# Point mutations in a minibinder against a Desulfobacter DUF2442 domain-containing protein

Target, a DUF2442 domain-containing protein from Desulfobacter: MCANAITAKNRTSFVEPPITPCMPWRIQQLKVLPDYRLFVRFLDGVEGYVNMKQFLFSDRAGIFAKLRDLETFSRATLVYGAVTWPEELDLAPDAMYEQIKASGQWNLDG

Starting minibinder: QSERLRKLVERFIERLKEGRTIIPNKEEIIKEAEKILKEGKIEEKKEFIKKYGKIEEEELEEILESQ

Computed backbone of the complex, before any changes:
């Protein structure tokens, strides 16, 4: 019989450890969109957009100015849950997560 | 012992100063990181790396469990 003496206090008091990502701001899905934009979805299901055009064409772009070339911009990938471009340029995923969670998008202003 | 933690924090600071990582409030975060490097306890360094570290999940777990 499956209903032994622990039915009322089922073995759930012997709780499985919570399955919580060590970095819930890790990105699991990335899509490159037109006009210097990205779509991202995080491990906890938060999703939204990153708008980079203003930053990339500002005087503050620095070494990110190479991403003005759309072919180079389109090479965005995920490395340990962070959006990364060639030559190890990346976006801080925790900061992105906070912005997208709050407003649905991260607008880089430069 | 905690040399890994120190190196990871230093690496993150270096990336910010080189402009290779886009992050809001960069100046404040560099100051926080430098303080944690100089006088932070092991647990503060662990929390910093958990938040900002770019490492494999397995390596992170190993570091978080170490002393």
């Amino acid at each position: 019989m499956c209903a032994n003496a622990i039915t009322a206090k089922n073995r759930t008091s012997f709780v499985e450890p919570p399955i919580t990502p060590c970095m819930p701001w890790r990105i699991q899905q990335l899509k490159v969109l037109p006009d210097y934009r990205l779509f991202v979805r995080f491990l906890d299901g938060v999703e939204g957009y990153v708008n980079m055009k203003q930053f990339l064409f500002s005087d503050r772009a620095g070494i990110f100015a190479k991403l003005r070339d759309l072919e180079t911009f389109s090479r965005a990938t995920l490395v340990y849950g962070a959006v990364t471009w060639p030559e190890e340029l990346d976006l801080a995923p925790d900061a992105m997560y906070e912005q997208i969670k709050a407003s649905g998008q991260w607008n880089l202003d430069g | 012992q905690s040399e890994r933690l120190r190196k990871l924090v230093e690496r993150f600071i270096e990336r910010l100063k080189e402009g290779r990582t886009i992050i809001p409030n960069k100046e404040e975060i560099i100051k926080e990181a430098e303080k944690i490097l100089k006088e932070g306890k092991i647990e503060e360094k662990k929390e910093f790396i958990k938040k900002y570290g770019k490492i494999e999940e397995e390596e992170l777990e190993e570091i978080l469990e170490s002393q």

All structures and effects described here are predictions from a structural model and have not been verified by measurement.

## R20N

Binder Arg20, in a loop, packs against target Ile63 and Leu89 and hydrogen bonds to the backbone of target Glu87, while its own backbone pairs with that of target Asp90. For R20N, the model expects binding to fall sharply, and the starting design remains the running best. The mutant cannot be placed reliably on the target. Asparagine is short and neutral, so it probably cannot span this acidic and hydrophobic patch as arginine does.

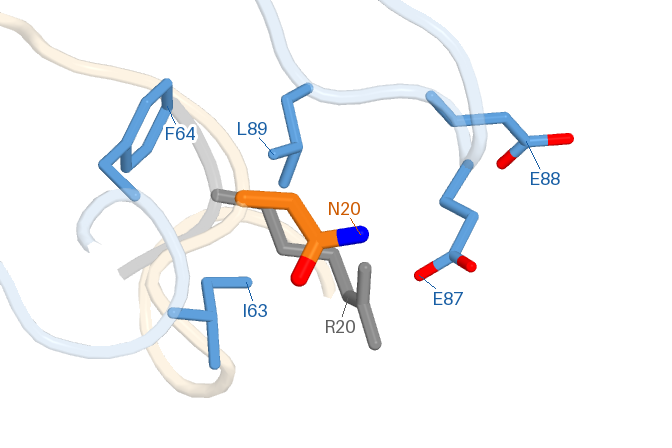
R20N near target Ile63, Glu87 and Leu89, with the old side chain gray, the new one orange and target residues blue. Here and below, any dashes link polar atoms that lie close in one sampled model; only those that persist from model to model count as bonds in the text.

## E56D

Binder Glu56 lies in a loop and rests against target Tyr80. After E56D, the predicted affinity is higher, and the mutant becomes the running best. The binder shifts, and Asp56 meets target Met23. Binder Arg11 gains a salt bridge to target Glu88, and binder Lys54 gains contact with target Trp25 and a backbone hydrogen bond to target Arg26. Binder Thr21, Ile22 and Pro24 lose contact with target Ala92, Leu108 and Trp106, respectively. Since the charge is unchanged, the shorter side chain may help by letting the binder settle differently.

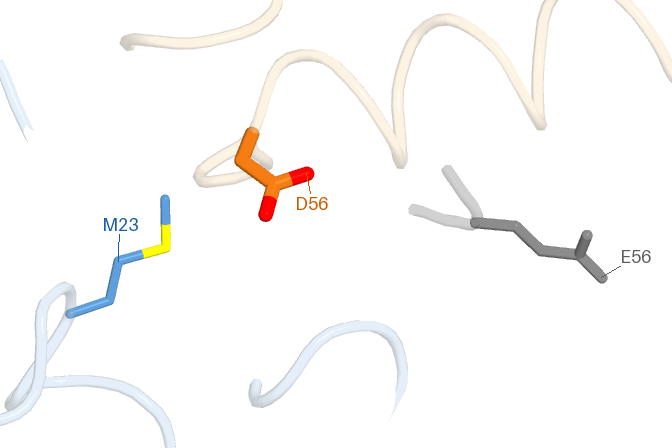
E56D beside target Met23, with the old binder laid onto the new pose.

## E57Q

Binder Glu57, in helix 4, has no stable contact with the target. The E57Q mutant is predicted to bind less strongly than the running best and is set aside. Gln57 only grazes target Pro21 and Met23. The binder moves, recovering some packing through Ile22, Pro24 and Lys54 but losing the Arg11 and Lys54 contacts that came with E56D. The negative charge may help maintain that arrangement indirectly.

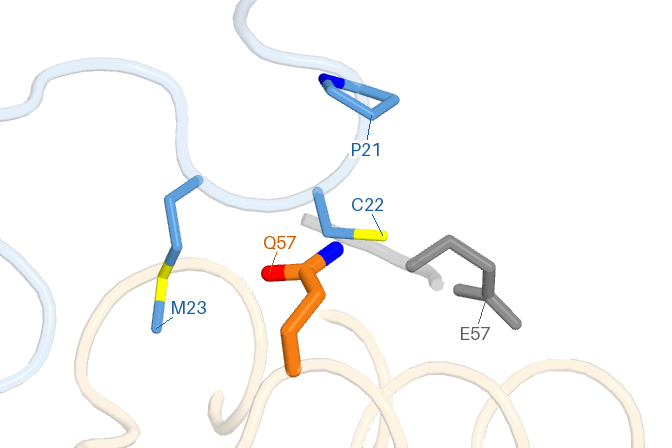
E57Q near target Pro21, Cys22 and Met23, with the old binder laid onto the new pose.

## I23Y

Binder Ile23, in the same loop as Arg20, packs against target Ala92. In the model, I23Y falls far short of the running best and is not kept. No dependable binding position emerges. An aromatic ring may be too bulky beside binder Ile22, whose backbone pairs with the target.

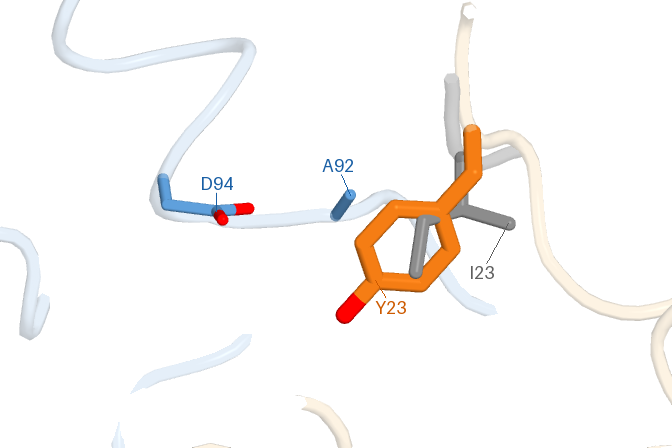
I23Y beside target Ala92 and Asp94.

## I55Q

Binder Ile55, a loop residue, lies against target Tyr80. Modelling I55Q suggests much poorer binding, so isoleucine stays. The position of the mutant on the target is uncertain. A polar amide is plausibly a poor substitute for a branched hydrocarbon next to an aromatic ring.

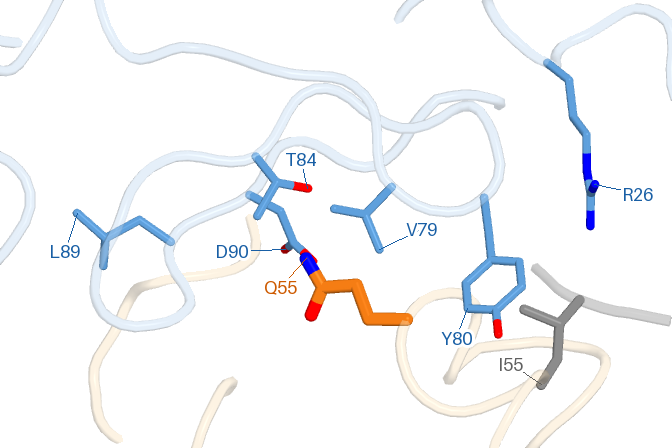
I55Q near target Tyr80, Thr84 and Asp90, with the mutant laid onto the earlier pose.

## A33G

Binder Ala33 sits in helix 2 and makes no lasting contact with the target. For A33G, the model expects binding to rise, and the running best now carries E56D/A33G. Gly33 is also clear of the target, so the contacts do not explain the gain. Glycine usually destabilizes helices, which makes this a result to generalize with caution.

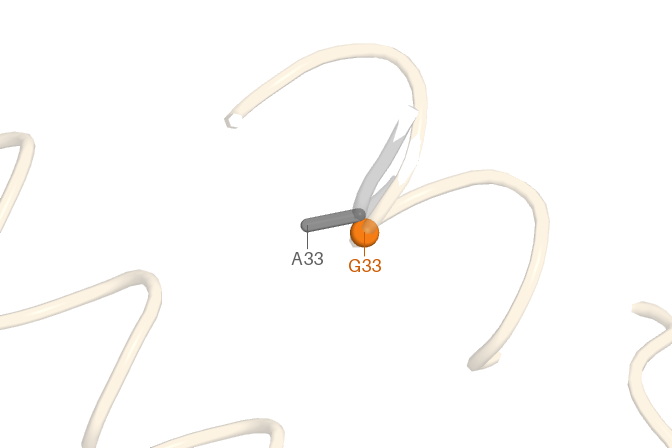
A33G, with no target residue close enough to be drawn.

## I23Y in the E56D/A33G background

Binder Ile23 still contacts target Ala92 in this design. After I23Y, the computed affinity is much lower, and the mutation is dropped. Tyr23 keeps the Ala92 contact and adds a hydrogen bond to target Asp94, but binder Arg20 no longer packs against target Glu88. The larger side chain may disturb the loop by more than the hydrogen bond repays.

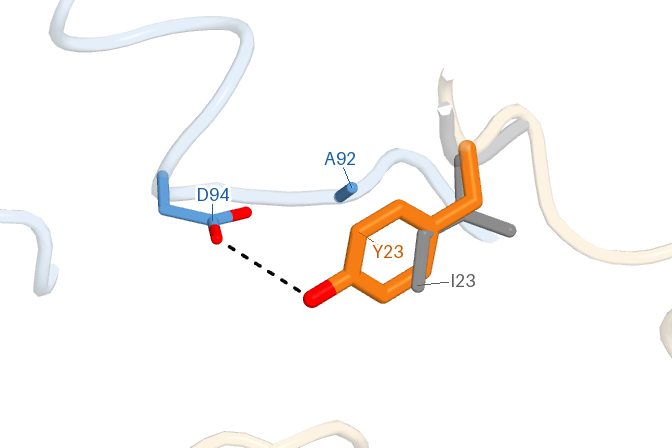
I23Y with target Ala92 and Asp94.

## R15K

Binder Arg15, in helix 1, packs against target Glu88 and forms salt bridges with both Glu88 and Asp90. The R15K mutant is predicted to bind more strongly and takes over as the running best. Lys15 retains the Glu88 packing and the Asp90 salt bridge but gives up the bridge to Glu88. A positive charge suits this acidic strand, although the contacts do not show why lysine is preferred.

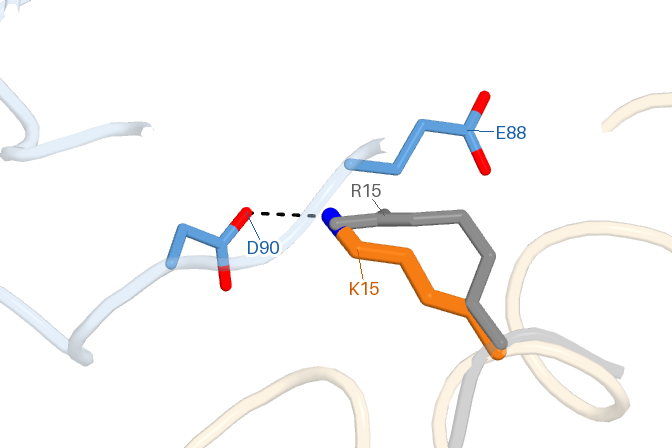
R15K beside target Glu88 and Asp90.

## R20K

Binder Arg20 now packs against target Ile63, Glu88 and Leu89 and keeps its hydrogen bonds to the Glu87 and Asp90 backbones. In predicted binding, R20K roughly matches the running best, which stays unchanged. Lys20 preserves all these contacts except the one with Glu88. Binder Lys15 gains a hydrogen bond to the backbone of target Glu88, while binder Thr21 stops packing against target Asp90. Lysine appears to supply the length and positive charge that asparagine lacks.

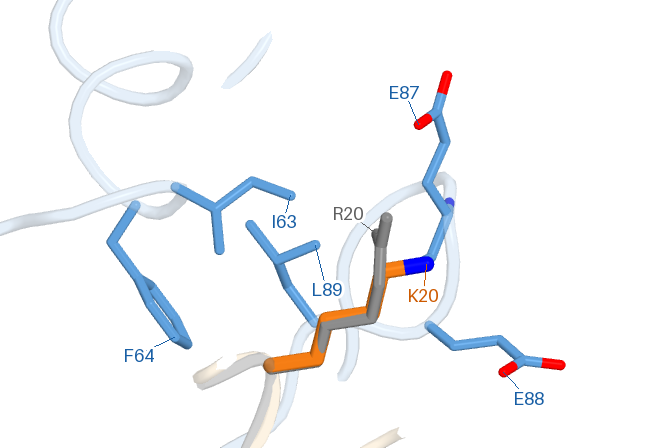
R20K among target Ile63, Glu87, Glu88 and Leu89.

## I23Y in the E56D/A33G/R15K background

With Lys15 in place, binder Ile23 again rests on target Ala92. Modelling I23Y suggests far weaker binding, and isoleucine is retained. As before, Tyr23 touches Ala92 and hydrogen bonds to target Asp94, while binder Arg20 loses its packing on target Glu88. The consistent penalty points to a poor fit of tyrosine itself at this site.

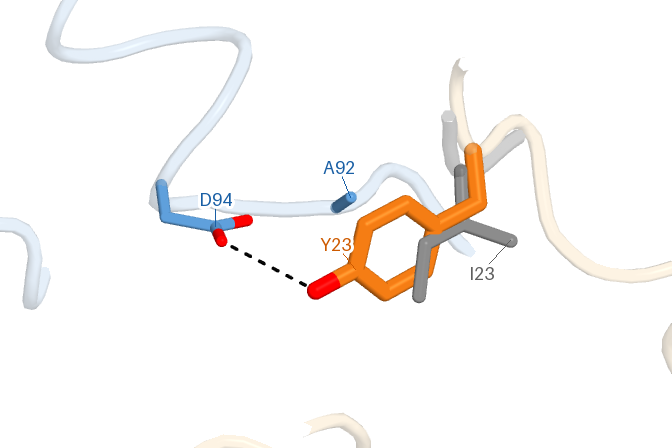
I23Y next to target Ala92 and Asp94.

## I63E

Binder Ile63, in helix 4, packs against target Tyr80. For I63E, the model expects binding to stay about level, and the running best is unchanged. Glu63 still lies against Tyr80 and also hydrogen bonds to it. That bond may offset the loss of hydrophobic surface and the cost of placing a charge at the interface.

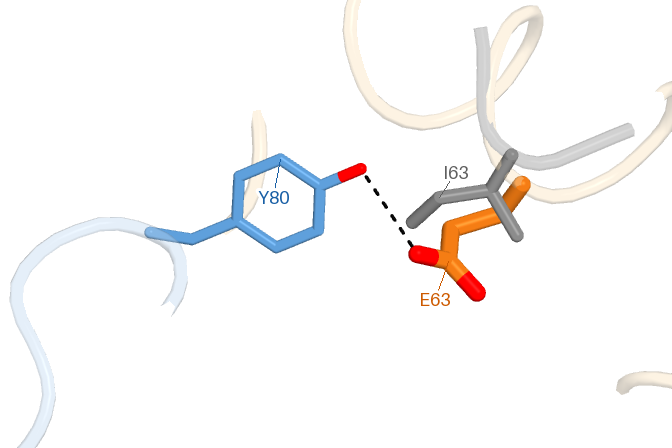
Binder mutation I63E beside target Tyr80.

## R20I

Binder Arg20 spans target Ile63, Glu88 and Leu89 and bonds to the backbones of Glu87 and Asp90. After R20I, the predicted affinity is much lower, so arginine stays. Ile20 keeps the packing and the backbone pairing with Asp90, but the hydrogen bond to Glu87 disappears, and binder Ile22 loses contact with target Trp106. Together with the asparagine and lysine mutants, this suggests that the site needs a long side chain with a positive, hydrogen-bonding tip.

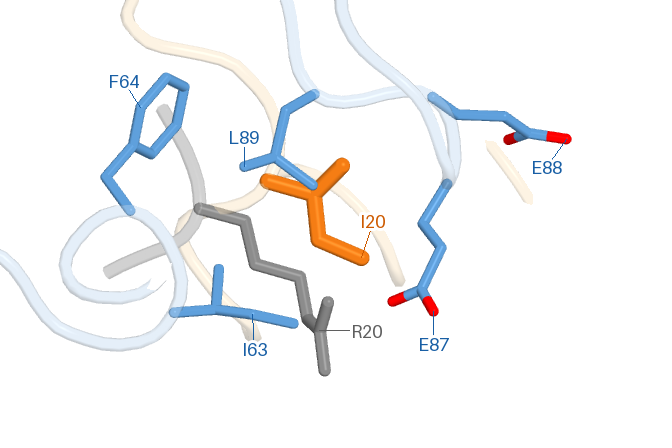
R20I among target Ile63, Glu87, Glu88 and Leu89.

## I55Q in the E56D/A33G/R15K background

Binder Ile55 continues to pack against target Tyr80. The I55Q mutant is expected to bind far less strongly than the running best and is discarded. Gln55 leaves Tyr80 to contact target Asp90 and Pro93, hydrogen bonding to Asp90. Binder Glu58 picks up Tyr80 and a salt bridge to target Arg26, but binder Arg11, Lys15 and Arg20 each lose an interaction with target Glu88. The hydrophobic contact with Tyr80 likely helps hold the wider interface in place.

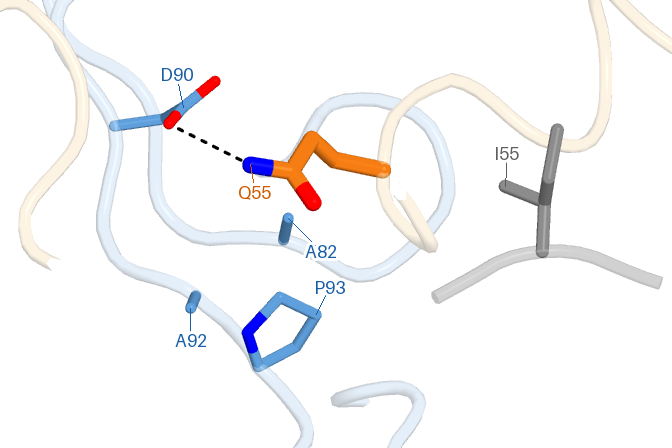
I55Q near target Asp90, Ala92 and Pro93, with the old binder laid onto the new pose.

## I23E

The target contact of binder Ile23 is the small, nonpolar Ala92. In the model, I23E underperforms the running best and is not adopted. Glu23 maintains that contact but brings its negative charge close to target Asp94, where repulsion is likely. With the tyrosine results, this suggests a preference for a compact, uncharged side chain.

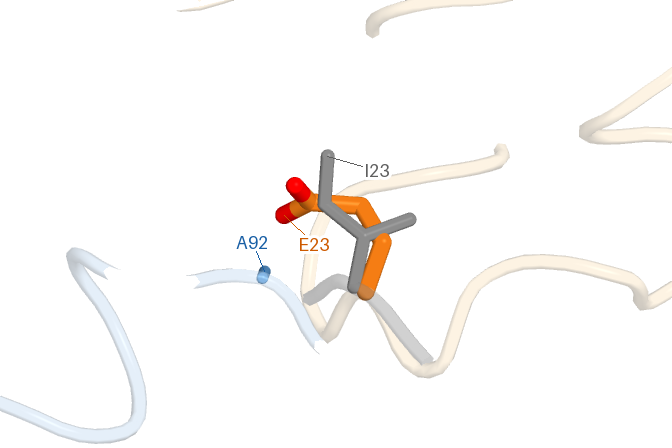
I23E beside target Ala92.

## E57Q in the E56D/A33G/R15K background

Binder Glu57 still forms no persistent contact with the target. Modelling E57Q suggests much poorer binding, and glutamate is kept. Gln57 forms none either, yet the binder shifts. Binder Glu59 gains a hydrogen bond to target Tyr80, while binder Arg20 loses its packing on target Glu88 and binder Lys54 loses target Trp25 and Arg26. These Lys54 losses occur in both E57Q mutants, supporting an indirect role for Glu57 in positioning the neighboring loop.

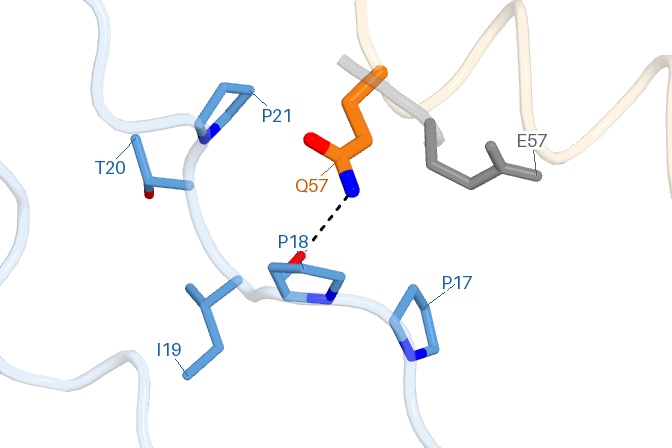
E57Q near target Pro17 to Pro21, with the old binder laid onto the new pose.

## E58L

Binder Glu58, also in helix 4, does not steadily touch the target. For E58L, the model expects binding to hold at about the same level, and the running best stands. Leu58 makes no stable contact either. Unlike that of its neighbor, the charge at this position appears dispensable.

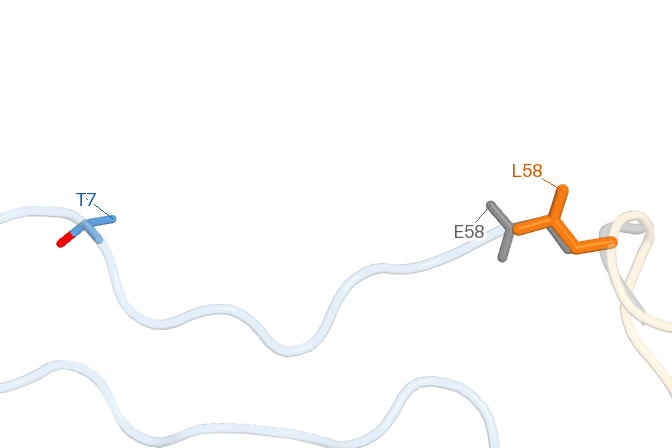
E58L near target Thr7.

## K15F

Binder Lys15 packs against target Glu88 and forms a salt bridge with target Asp90. After K15F, the predicted affinity is far lower, and lysine is retained. The model finds no reliable placement for the mutant. Phenylalanine cannot form a salt bridge, and its nonpolar ring is probably ill suited to the two carboxylates.

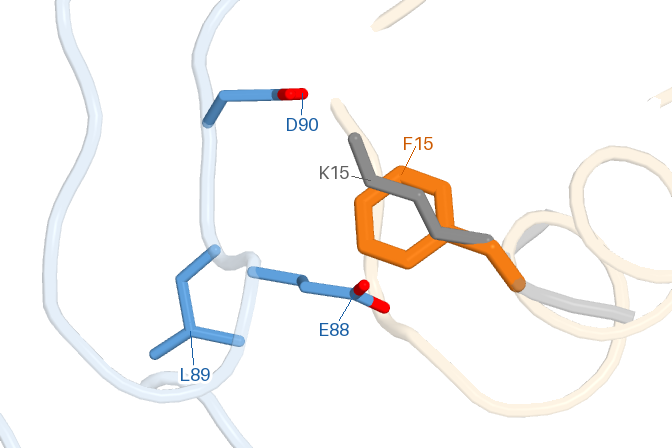
K15F near target Glu88, Leu89 and Asp90, with the mutant laid onto the earlier pose.

## Final design and target preferences

The best design overall carries R15K/A33G/E56D. It is predicted to bind far more strongly than the starting design, with a confidently modelled interface.

Final sequence: QSERLRKLVERFIEKLKEGRTIIPNKEEIIKEGEKILKEGKIEEKKEFIKKYGKIDEEELEEILESQ

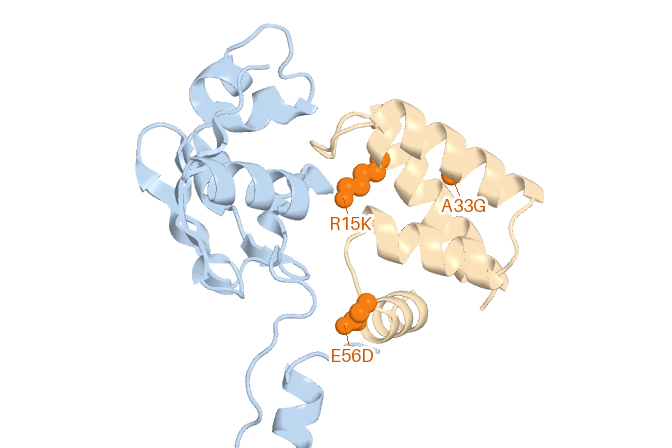
The whole final complex, with the target pale blue, the binder pale orange and the side chains that differ from the start as orange spheres.

The predictions favor a binder loop that pairs its backbone with target Asp90 and Ala92, flanked by positive charges facing the acidic stretch from Glu87 to Asp90. Binder Arg11 bridges to target Glu88, and lysine is preferred to arginine at binder position 15. Binder position 20 needs a long cationic side chain, arginine or lysine, that reaches the backbone of target Glu87. Binder Ile22 packs against target Phe55, Phe64, Leu91 and Trp106, although no mutant tests its contribution. At binder position 23, compact, nonpolar isoleucine is favored against target Ala92.

In the other part of the interface, binder Lys54 contacts target Trp25, Arg26, Pro93 and Asp94, and binder Glu59 bridges to Arg26. Target Tyr80 favors hydrophobic isoleucine at binder position 55 but accepts either isoleucine or glutamate at position 63. Binder Gly33, Asp56 and Glu57 are favored despite having no steady target contact in the final complex.

The predictions argue against short or neutral side chains at binder position 20, phenylalanine at 15, tyrosine or glutamate at 23, and glutamine at 55 or 57. An added hydrogen bond is not enough to improve predicted binding, particularly when contacts around target Glu88 are lost along with it.